A binder to this site on the DUF7344 domain-containing protein from Haloarculaceae must accommodate two kinds of chemistry: helices bearing aromatic and aliphatic side chains, and a C-terminal loop that mixes acidic residues with hydrophobic ones. It has to cover nonpolar surface without burying charges unpaired. The binder here is a nanobody, numbered sequentially rather than by an antibody scheme. All structures and binding effects are model predictions, and experiments might show otherwise.

Target: MSPASDGGSDTSLSREEMYSLLASRWRRYTLYCLFVYTTPVSLATVADTVAEFEHGVPAETIPDERLTVYMRLYHTHVPKLASAGVVDYDQSEDTLSPDTGLAQLEPYLRADALDDLDDHGSWPIER

Starting nanobody: QVQLVESGGGLVQAGGSLRLSCAASGYTFIIFSMGWFRQAPGKEREGVAAMKSKDGSTLYADSVKGRFTISRDKGKNTVYLQMDSLKPEDTATYYCAARTLPSGIGSFDHWGQGTQVTVSS

Here is the predicted structure of the unmutated complex.
Amino acid sequence: MSPASDGGSDTSLSREEMYSLLASRWRRYTLYCLFVYTTPVSLATVADTVAEFEHGVPAETIPDERLTVYMRLYHTHVPKLASAGVVDYDQSEDTLSPDTGLAQLEPYLRADALDDLDDHGSWPIER
Amino acid sequence: QVQLVESGGGLVQAGGSLRLSCAASGYTFIIFSMGWFRQAPGKEREGVAAMKSKDGSTLYADSVKGRFTISRDKGKNTVYLQMDSLKPEDTATYYCAARTLPSGIGSFDHWGQGTQVTVSS
Repeated sequence: MSPASDGGSDTSLSREEMYSLLASRWRRYTLYCLFVYTTPVSLATVADTVAEFEHGVPAETIPDERLTVYMRLYHTHVPKLASAGVVDYDQSEDTLSPDTGLAQLEPYLRADALDDLDDHGSWPIER
Repeated sequence: QVQLVESGGGLVQAGGSLRLSCAASGYTFIIFSMGWFRQAPGKEREGVAAMKSKDGSTLYADSVKGRFTISRDKGKNTVYLQMDSLKPEDTATYYCAARTLPSGIGSFDHWGQGTQVTVSS
């Protein structure tokens, strides 16, 4: 089998591939980070944010859940996204950046984000 | 990155009206809510009005309910604050702000430079 790393980096994603990638809540949360943060962004920062999206509390208050998220991202979700050409994972820096396939997913991610990450009704008391 | 620019401030007599505008420009993936805050000299910044992007629902500070109205244009890139029945107590610098993270996890993280509203008696 030829190129292991070549699977989707230069080609458009099929409809089935897009649905597969977007089926995971944690993969969607990971991709939201790439639109929100300056990239390259550390996988640790992404894991914090995904844990916060999932549990609704600051990551520093849920270290076990944050560790679980980090390990699933590292071993499962990031490799899947990278092999599909959606993210660029830098192993030596442990950072993520957009890859060429992310643009194809953006309209779907933007539509999902308001539902996934909905604001709650609390009055904002920020400075 | 997103930039917020306020306009519409000025000097107005008590009982008068002003309409503030805030235009969001530049790239942003999503804005979850936009709002207006104000700060008078010697006082802490306080929230005035906010609107959620998803459904347009609004929140108002008690001190402005019935007098101020937040709204947005069809493109959702511009929000407005209609200020009626203005009082000297409304004198402040008014800031537009945007939240690009969920409110339960993050705070308003993008701010305009502010526009001065002065209400004379």

Each round alters the incumbent, the best design so far. Substitutions always refer to the nanobody.

Round 1. The binder with Lys52→Phe and Leu101→Ile is predicted to outbind the starting design and becomes the incumbent. In CDR2, Lys52 hydrogen-bonds to the backbone of target Asp119, whereas Phe52 lies against target His120 and Trp123, plausible partners for an aromatic ring. CDR3 residue 101 keeps its contact with target Val36. The pose shifts, and binder Ser33 gains a hydrogen bond to target Trp123. Neither substitution can be credited alone.

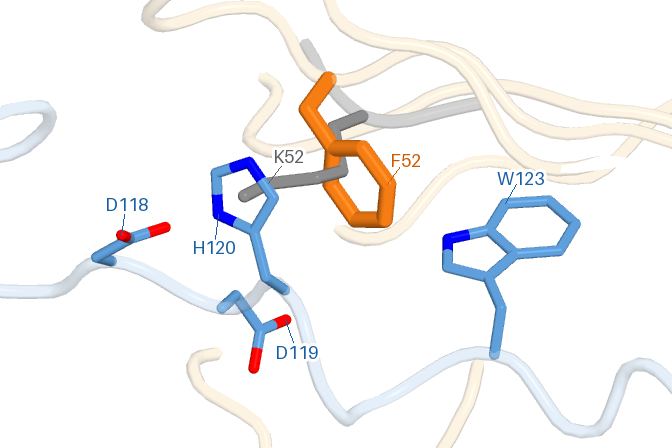
Lys52→Phe beside target Asp119, His120 and Trp123, with the old side chain gray, the new one orange and target residues blue. Only one of the repeated predictions is pictured each time, with dashes for its possible hydrogen bonds; the description keeps to bonds found in a majority of the models.

Round 2. Under Phe108→Met, the modelled interface becomes neither stronger nor weaker, and the incumbent stays. The CDR3 ring rests on target Trp123 and Pro124, while methionine finds no steady partner, suggesting that this packing contributes little.

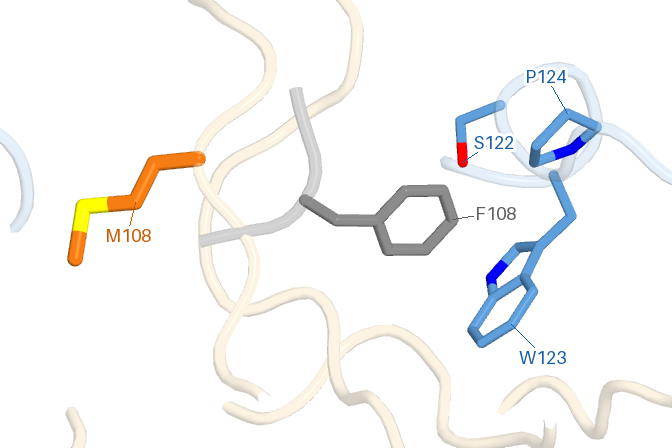
Phe108→Met with target Ser122, Trp123 and Pro124.

Round 3. Phe29→Tyr, Ile30→Val, Phe52→Val and Ser103→Arg are predicted to render the binder far less potent and are discarded. The variant cannot be placed reliably on the target. In the incumbent, Phe29 of CDR1 nestles among target residues including Tyr32, Phe35, Leu109 and Ala113, and Ile30 meets target Ala113 and Leu114. An added hydroxyl or smaller side chains could spoil the nonpolar fit, but the cause is unresolved.

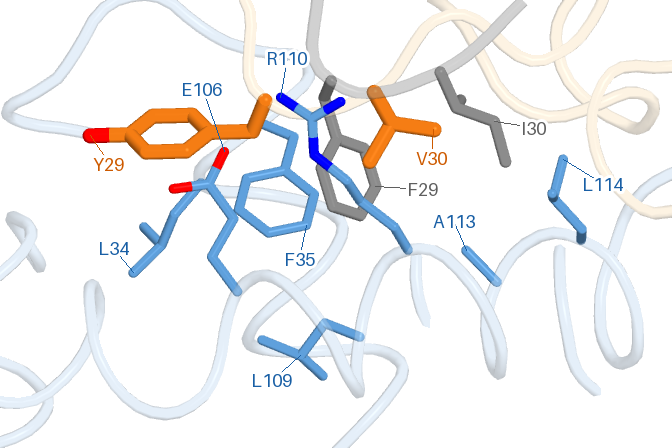
Phe29→Tyr and Ile30→Val near target Phe35, Leu109, Ala113 and Leu114.

Round 4. Leu59→Met in CDR2, with Ser103→Gly and Gly104→Asp in CDR3, has a neutral influence on predicted binding and is not kept. Met59 retains target Ile125 but leaves Arg127, Gly103 gives up serine's contacts with target Asp119 and Ser122, and Asp104 has no steady partner. These contacts may be dispensable, or offset by a new hydrogen bond between the backbone of binder Thr28 and target Arg110.

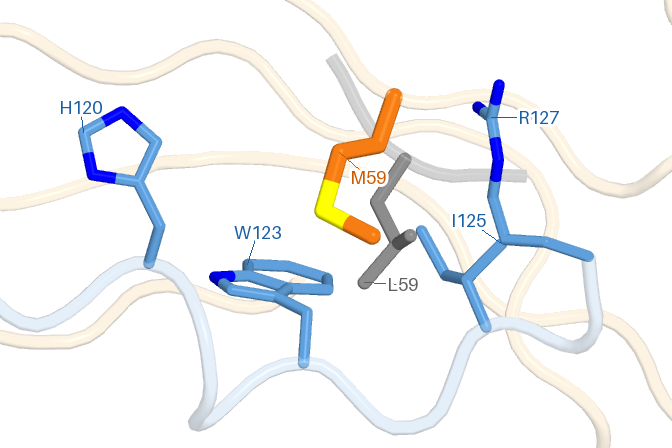
Leu59→Met with target Trp123, Ile125 and Arg127.

Round 5. Predicted affinity after Ser33→Arg, Phe52→Tyr, Asp55→Pro and Ile101→Met stands far below that of the incumbent, which is retained. No trustworthy complex emerges. A bulky arginine replacing the small serine next to target Trp123 could crowd the interface, and proline could distort CDR2, though both explanations are conjecture.

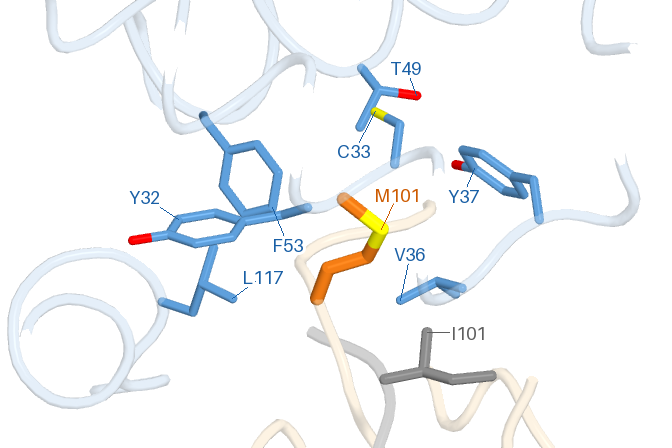
Ile101→Met near target Tyr32, Val36, Phe53 and Leu117.

Round 6. Once Phe29→Asp, Gly35→Phe, Ile101→Tyr and Phe108→Leu are made, the predicted interaction is severely undermined, and the set is dropped. The binding mode is again uncertain. Aspartate would bring a charge into the largely hydrophobic surroundings of binder Phe29, and a ring at position 35 might obstruct target Trp123, which the glycine only grazes. Neither effect is isolated.

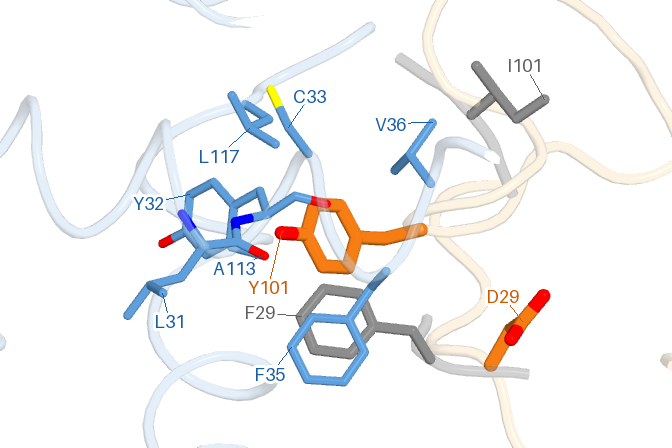
Phe29→Asp and Ile101→Tyr, laid onto the earlier design's pose, near target Tyr32, Phe35 and Val36.

Round 7. The binder with Phe52→Arg, Pro102→Arg, Gly104→Ser and Gly106→Asn is expected to outbind the incumbent and replaces it. Arg52 forms a salt bridge with target Asp118 while still touching Trp123, so it suits both characters of that loop. In CDR3, residue 102 moves from target Phe53 and Leu117 to Val36 and Tyr37. Asn106 hydrogen-bonds to target Ser122, and Ser104 makes no steady contact. The pose shifts, costing CDR1 its hydrogen bonds to target Glu106 and Arg110, so the gain may reflect the whole rearrangement.

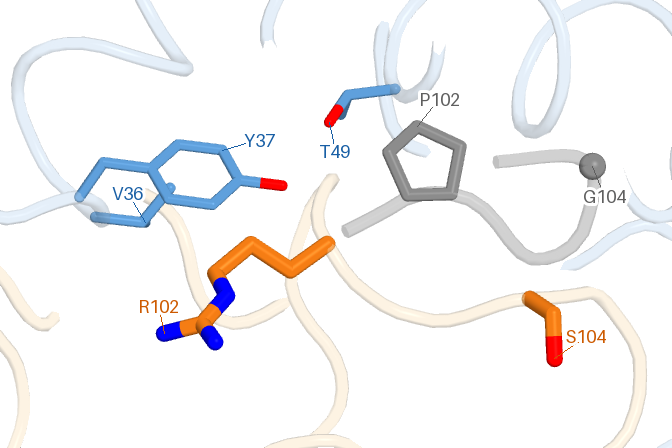
Pro102→Arg and Gly104→Ser, with the old binder laid onto the new pose, near target Val36, Tyr37 and Thr49.

Round 8. Under Leu59→Tyr, Ser103→Ala and Phe108→Met, the modelled interface becomes stronger, and all three are carried forward. Tyr59 keeps target Trp123, now as an aromatic partner, but releases Ile125. Residue 103 has no steady contact before or after. Met108 trades packing against target Pro124 for a main-chain hydrogen bond with Arg127, which binder Ser107 now touches too. Methionine was neutral in round 2, so any benefit from it presumably depends on the new context.

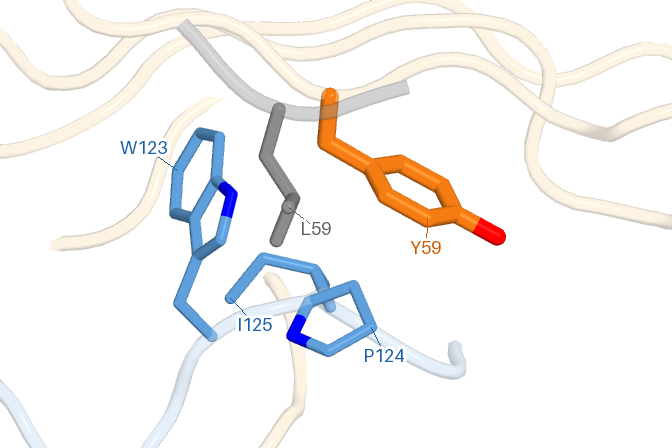
Leu59→Tyr with target Trp123, Pro124 and Ile125.

Round 9. Arg52→Lys may leave the binder equally potent, as modelled, and arginine stays. A salt bridge to target Asp118 and contact with Trp123 give way to a hydrogen bond with the Asp119 backbone. In this pose, either long cation apparently serves.

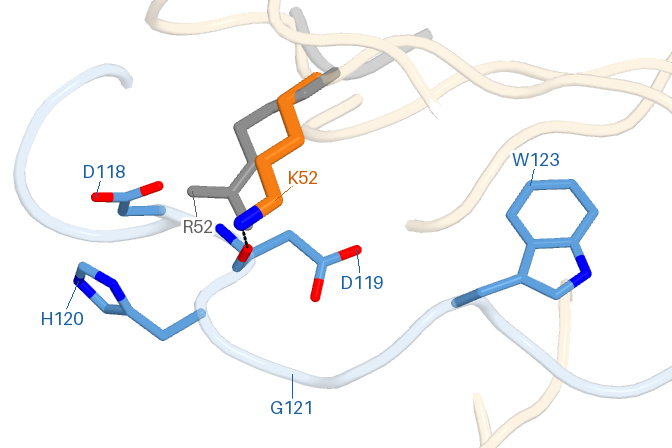
Arg52→Lys with target Asp118, Asp119 and Trp123.

Round 10. Tyr27→Phe, Ile31→Leu, Lys54→Arg and Ile105→Leu within the binding loops disfavor predicted binding and are set aside. Arg54 adds a salt bridge to target Asp118 alongside the existing one to Asp115, and Leu105 still meets target Gly56 and Val57. However, Phe27 loses target Glu106, and Leu31 loses a faint contact with target Leu114. An extra ion pair evidently does not guarantee a net gain.

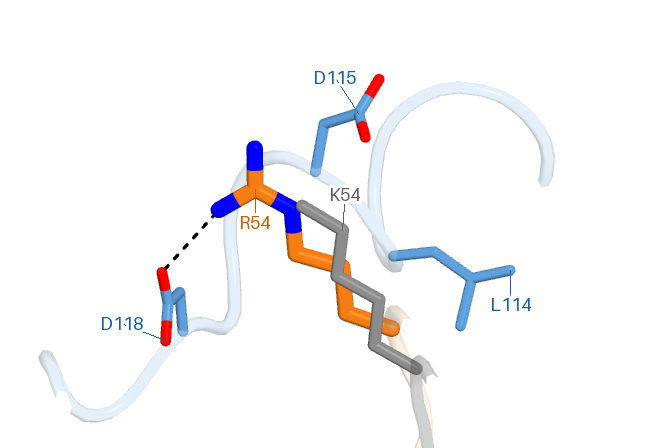
Lys54→Arg with target Leu114, Asp115 and Asp118.

Round 11. Computed affinity after Ile31→Glu, Phe32→His and Tyr59→Lys stands far below that of the incumbent, which remains. In CDR1, His32 hydrogen-bonds to the backbone of target Leu117 and Asp119 but abandons Phe53. Glu31 has no steady partner, and Lys59 still lies against target Trp123. Lost hydrophobic contact, or an added negative charge near an acidic surface, could be responsible.

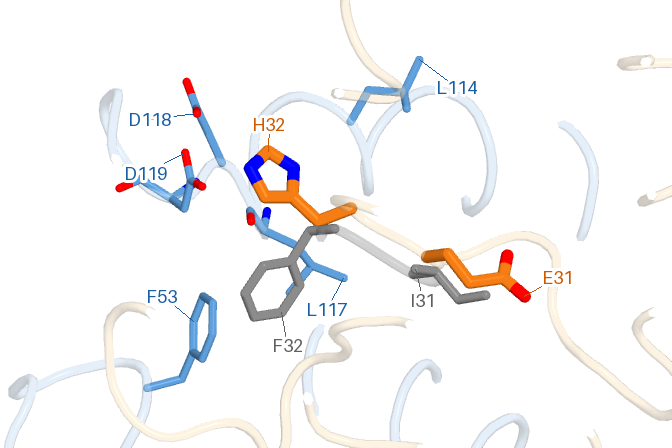
Phe32→His and Ile31→Glu near target Phe53, Leu114, Leu117 and Asp119.

Round 12. Once Arg99→Gly is made, the predicted interaction is undermined, so arginine is retained. The CDR3 salt bridge to target Asp119 disappears, as does the main-chain bond between binder Met108 and target Arg127. The arginine probably pairs with the acid and also steadies its own loop.

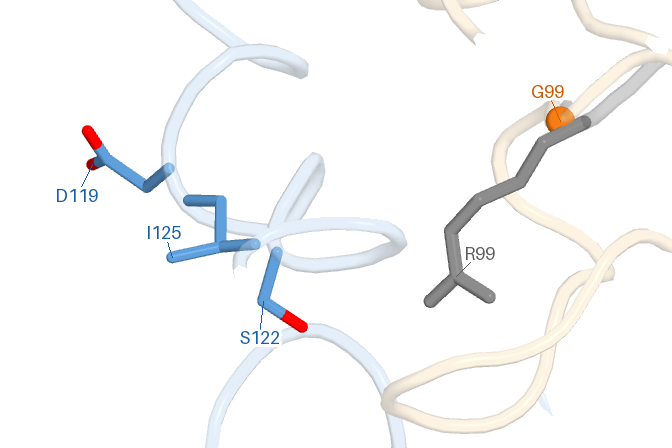
Arg99→Gly with target Asp119, Ser122 and Ile125.

Round 13. The binder with Ile31→Leu, Asn106→Ser and Met108→Phe is predicted to underperform the incumbent by a wide margin and is discarded. Leu31 again lacks a steady contact. Residues 106 and 108 both lose main-chain hydrogen bonds to target Arg127 and now only brush the C-terminal tail, suggesting a looser hold on it.

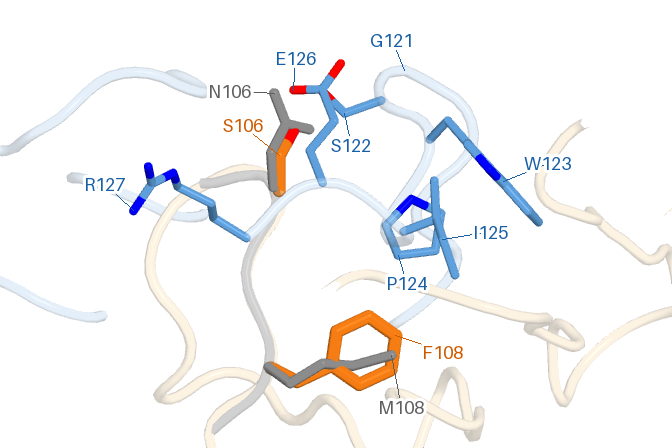
Asn106→Ser and Met108→Phe along target Ser122 to Arg127.

Round 14. Under Arg99→Lys, Ile101→Leu, Arg102→Pro and Asn106→Ser, the modelled interface becomes much weaker, and none is kept. Lys99 preserves the salt bridge to target Asp119. In the incumbent, Ile101 fills a pocket lined by target Tyr29, Tyr32, Cys33, Thr49, Phe53 and Leu117, whereas Leu101 reaches only Val36 and Tyr37. Pro102 moves toward target Phe53 and loses the hydrogen bond to Val36, while Ser106 leaves the tail. CDR3 appears to have slipped out of register.

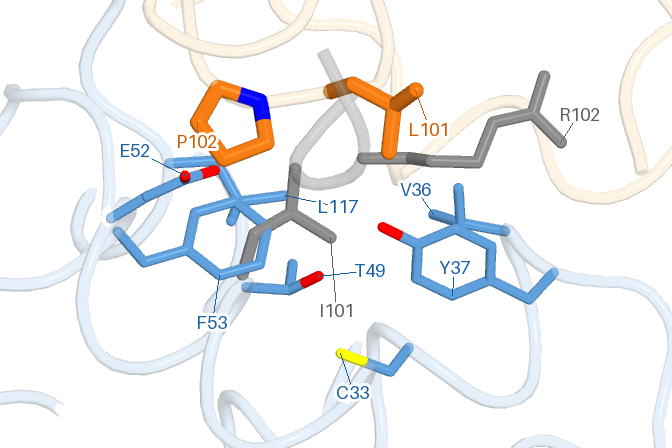
Ile101→Leu and Arg102→Pro near target Val36, Tyr37, Thr49 and Phe53.

Round 15. Arg102→Leu is predicted to render the binder far less potent, and the incumbent stands. Leucine still contacts target Val36 and Tyr37 but cannot donate a side-chain hydrogen bond to the Val36 backbone. That bond, also missing with proline, probably matters more than nonpolar bulk.

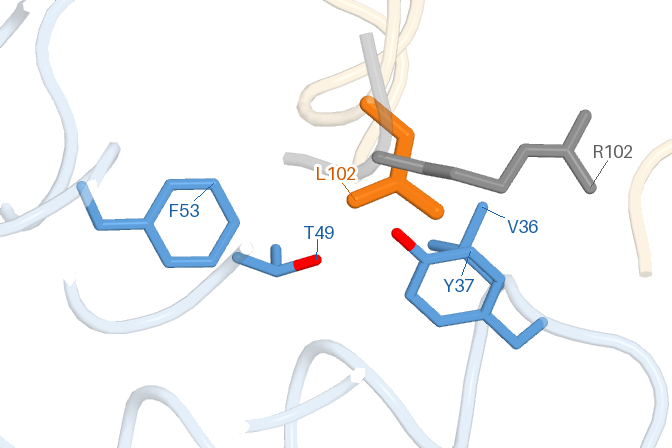
Arg102→Leu with target Val36 and Tyr37.

Round 16. Phe32→Met within CDR1 favors predicted binding and is adopted. Methionine touches the same target residues as phenylalanine: Phe53, Leu117 and Asp119. Its flexibility may allow a closer fit, since binder Arg52 gains a hydrogen bond to the target Asp119 backbone and binder Ile105 reaches target Pro58, although binder Phe29 loses target Leu109.

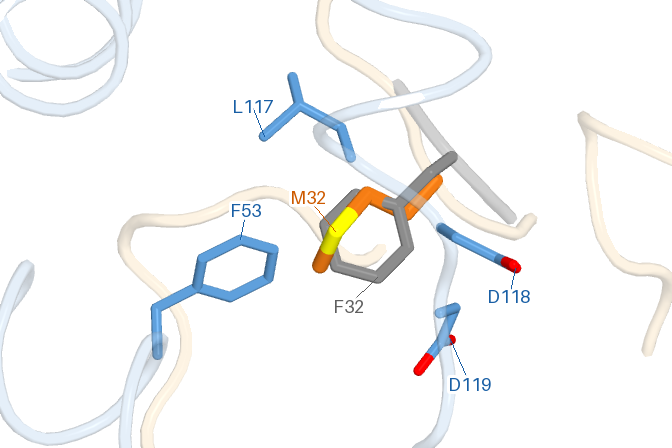
Phe32→Met with target Phe53, Leu117 and Asp119.

The round 16 design is the best overall, with a confidently modelled interface and predicted binding far above that of the start. It combines the substitutions of rounds 1, 7, 8 and 16, with arginine superseding phenylalanine at position 52.

Final nanobody: QVQLVESGGGLVQAGGSLRLSCAASGYTFIIMSMGWFRQAPGKEREGVAAMRSKDGSTYYADSVKGRFTISRDKGKNTVYLQMDSLKPEDTATYYCAARTIRASINSMDHWGQGTQVTVSS

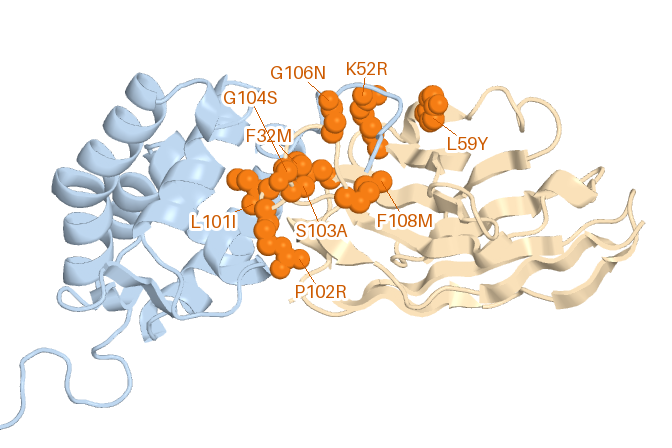
The final complex, with the target pale blue, the binder pale orange and side chains that differ from the start as orange spheres.

Against this target, the predictions favor hydrophobic side chains facing the helices: Phe29 by target Tyr32 and Phe35, Ile101 in the pocket beside target Phe53, and a flexible Met32 against target Phe53 and Leu117. They favor cations at binder positions 52, 54 and 99, facing target Asp115, Asp118 and Asp119, and an arginine at 102 that bonds to the target Val36 backbone. Binder Tyr59 covers target Trp123, while binder residues 106 to 108 hold the tail, partly through the main chain. Single substitutions best support Met32, Arg99 and Arg102; the rest is inferred from contacts and combined changes. The predictions argue against removing the side chain at 99 or making 102 nonpolar and, less certainly, against polar residues at 29 and 32 or bulky ones at 33 and 35.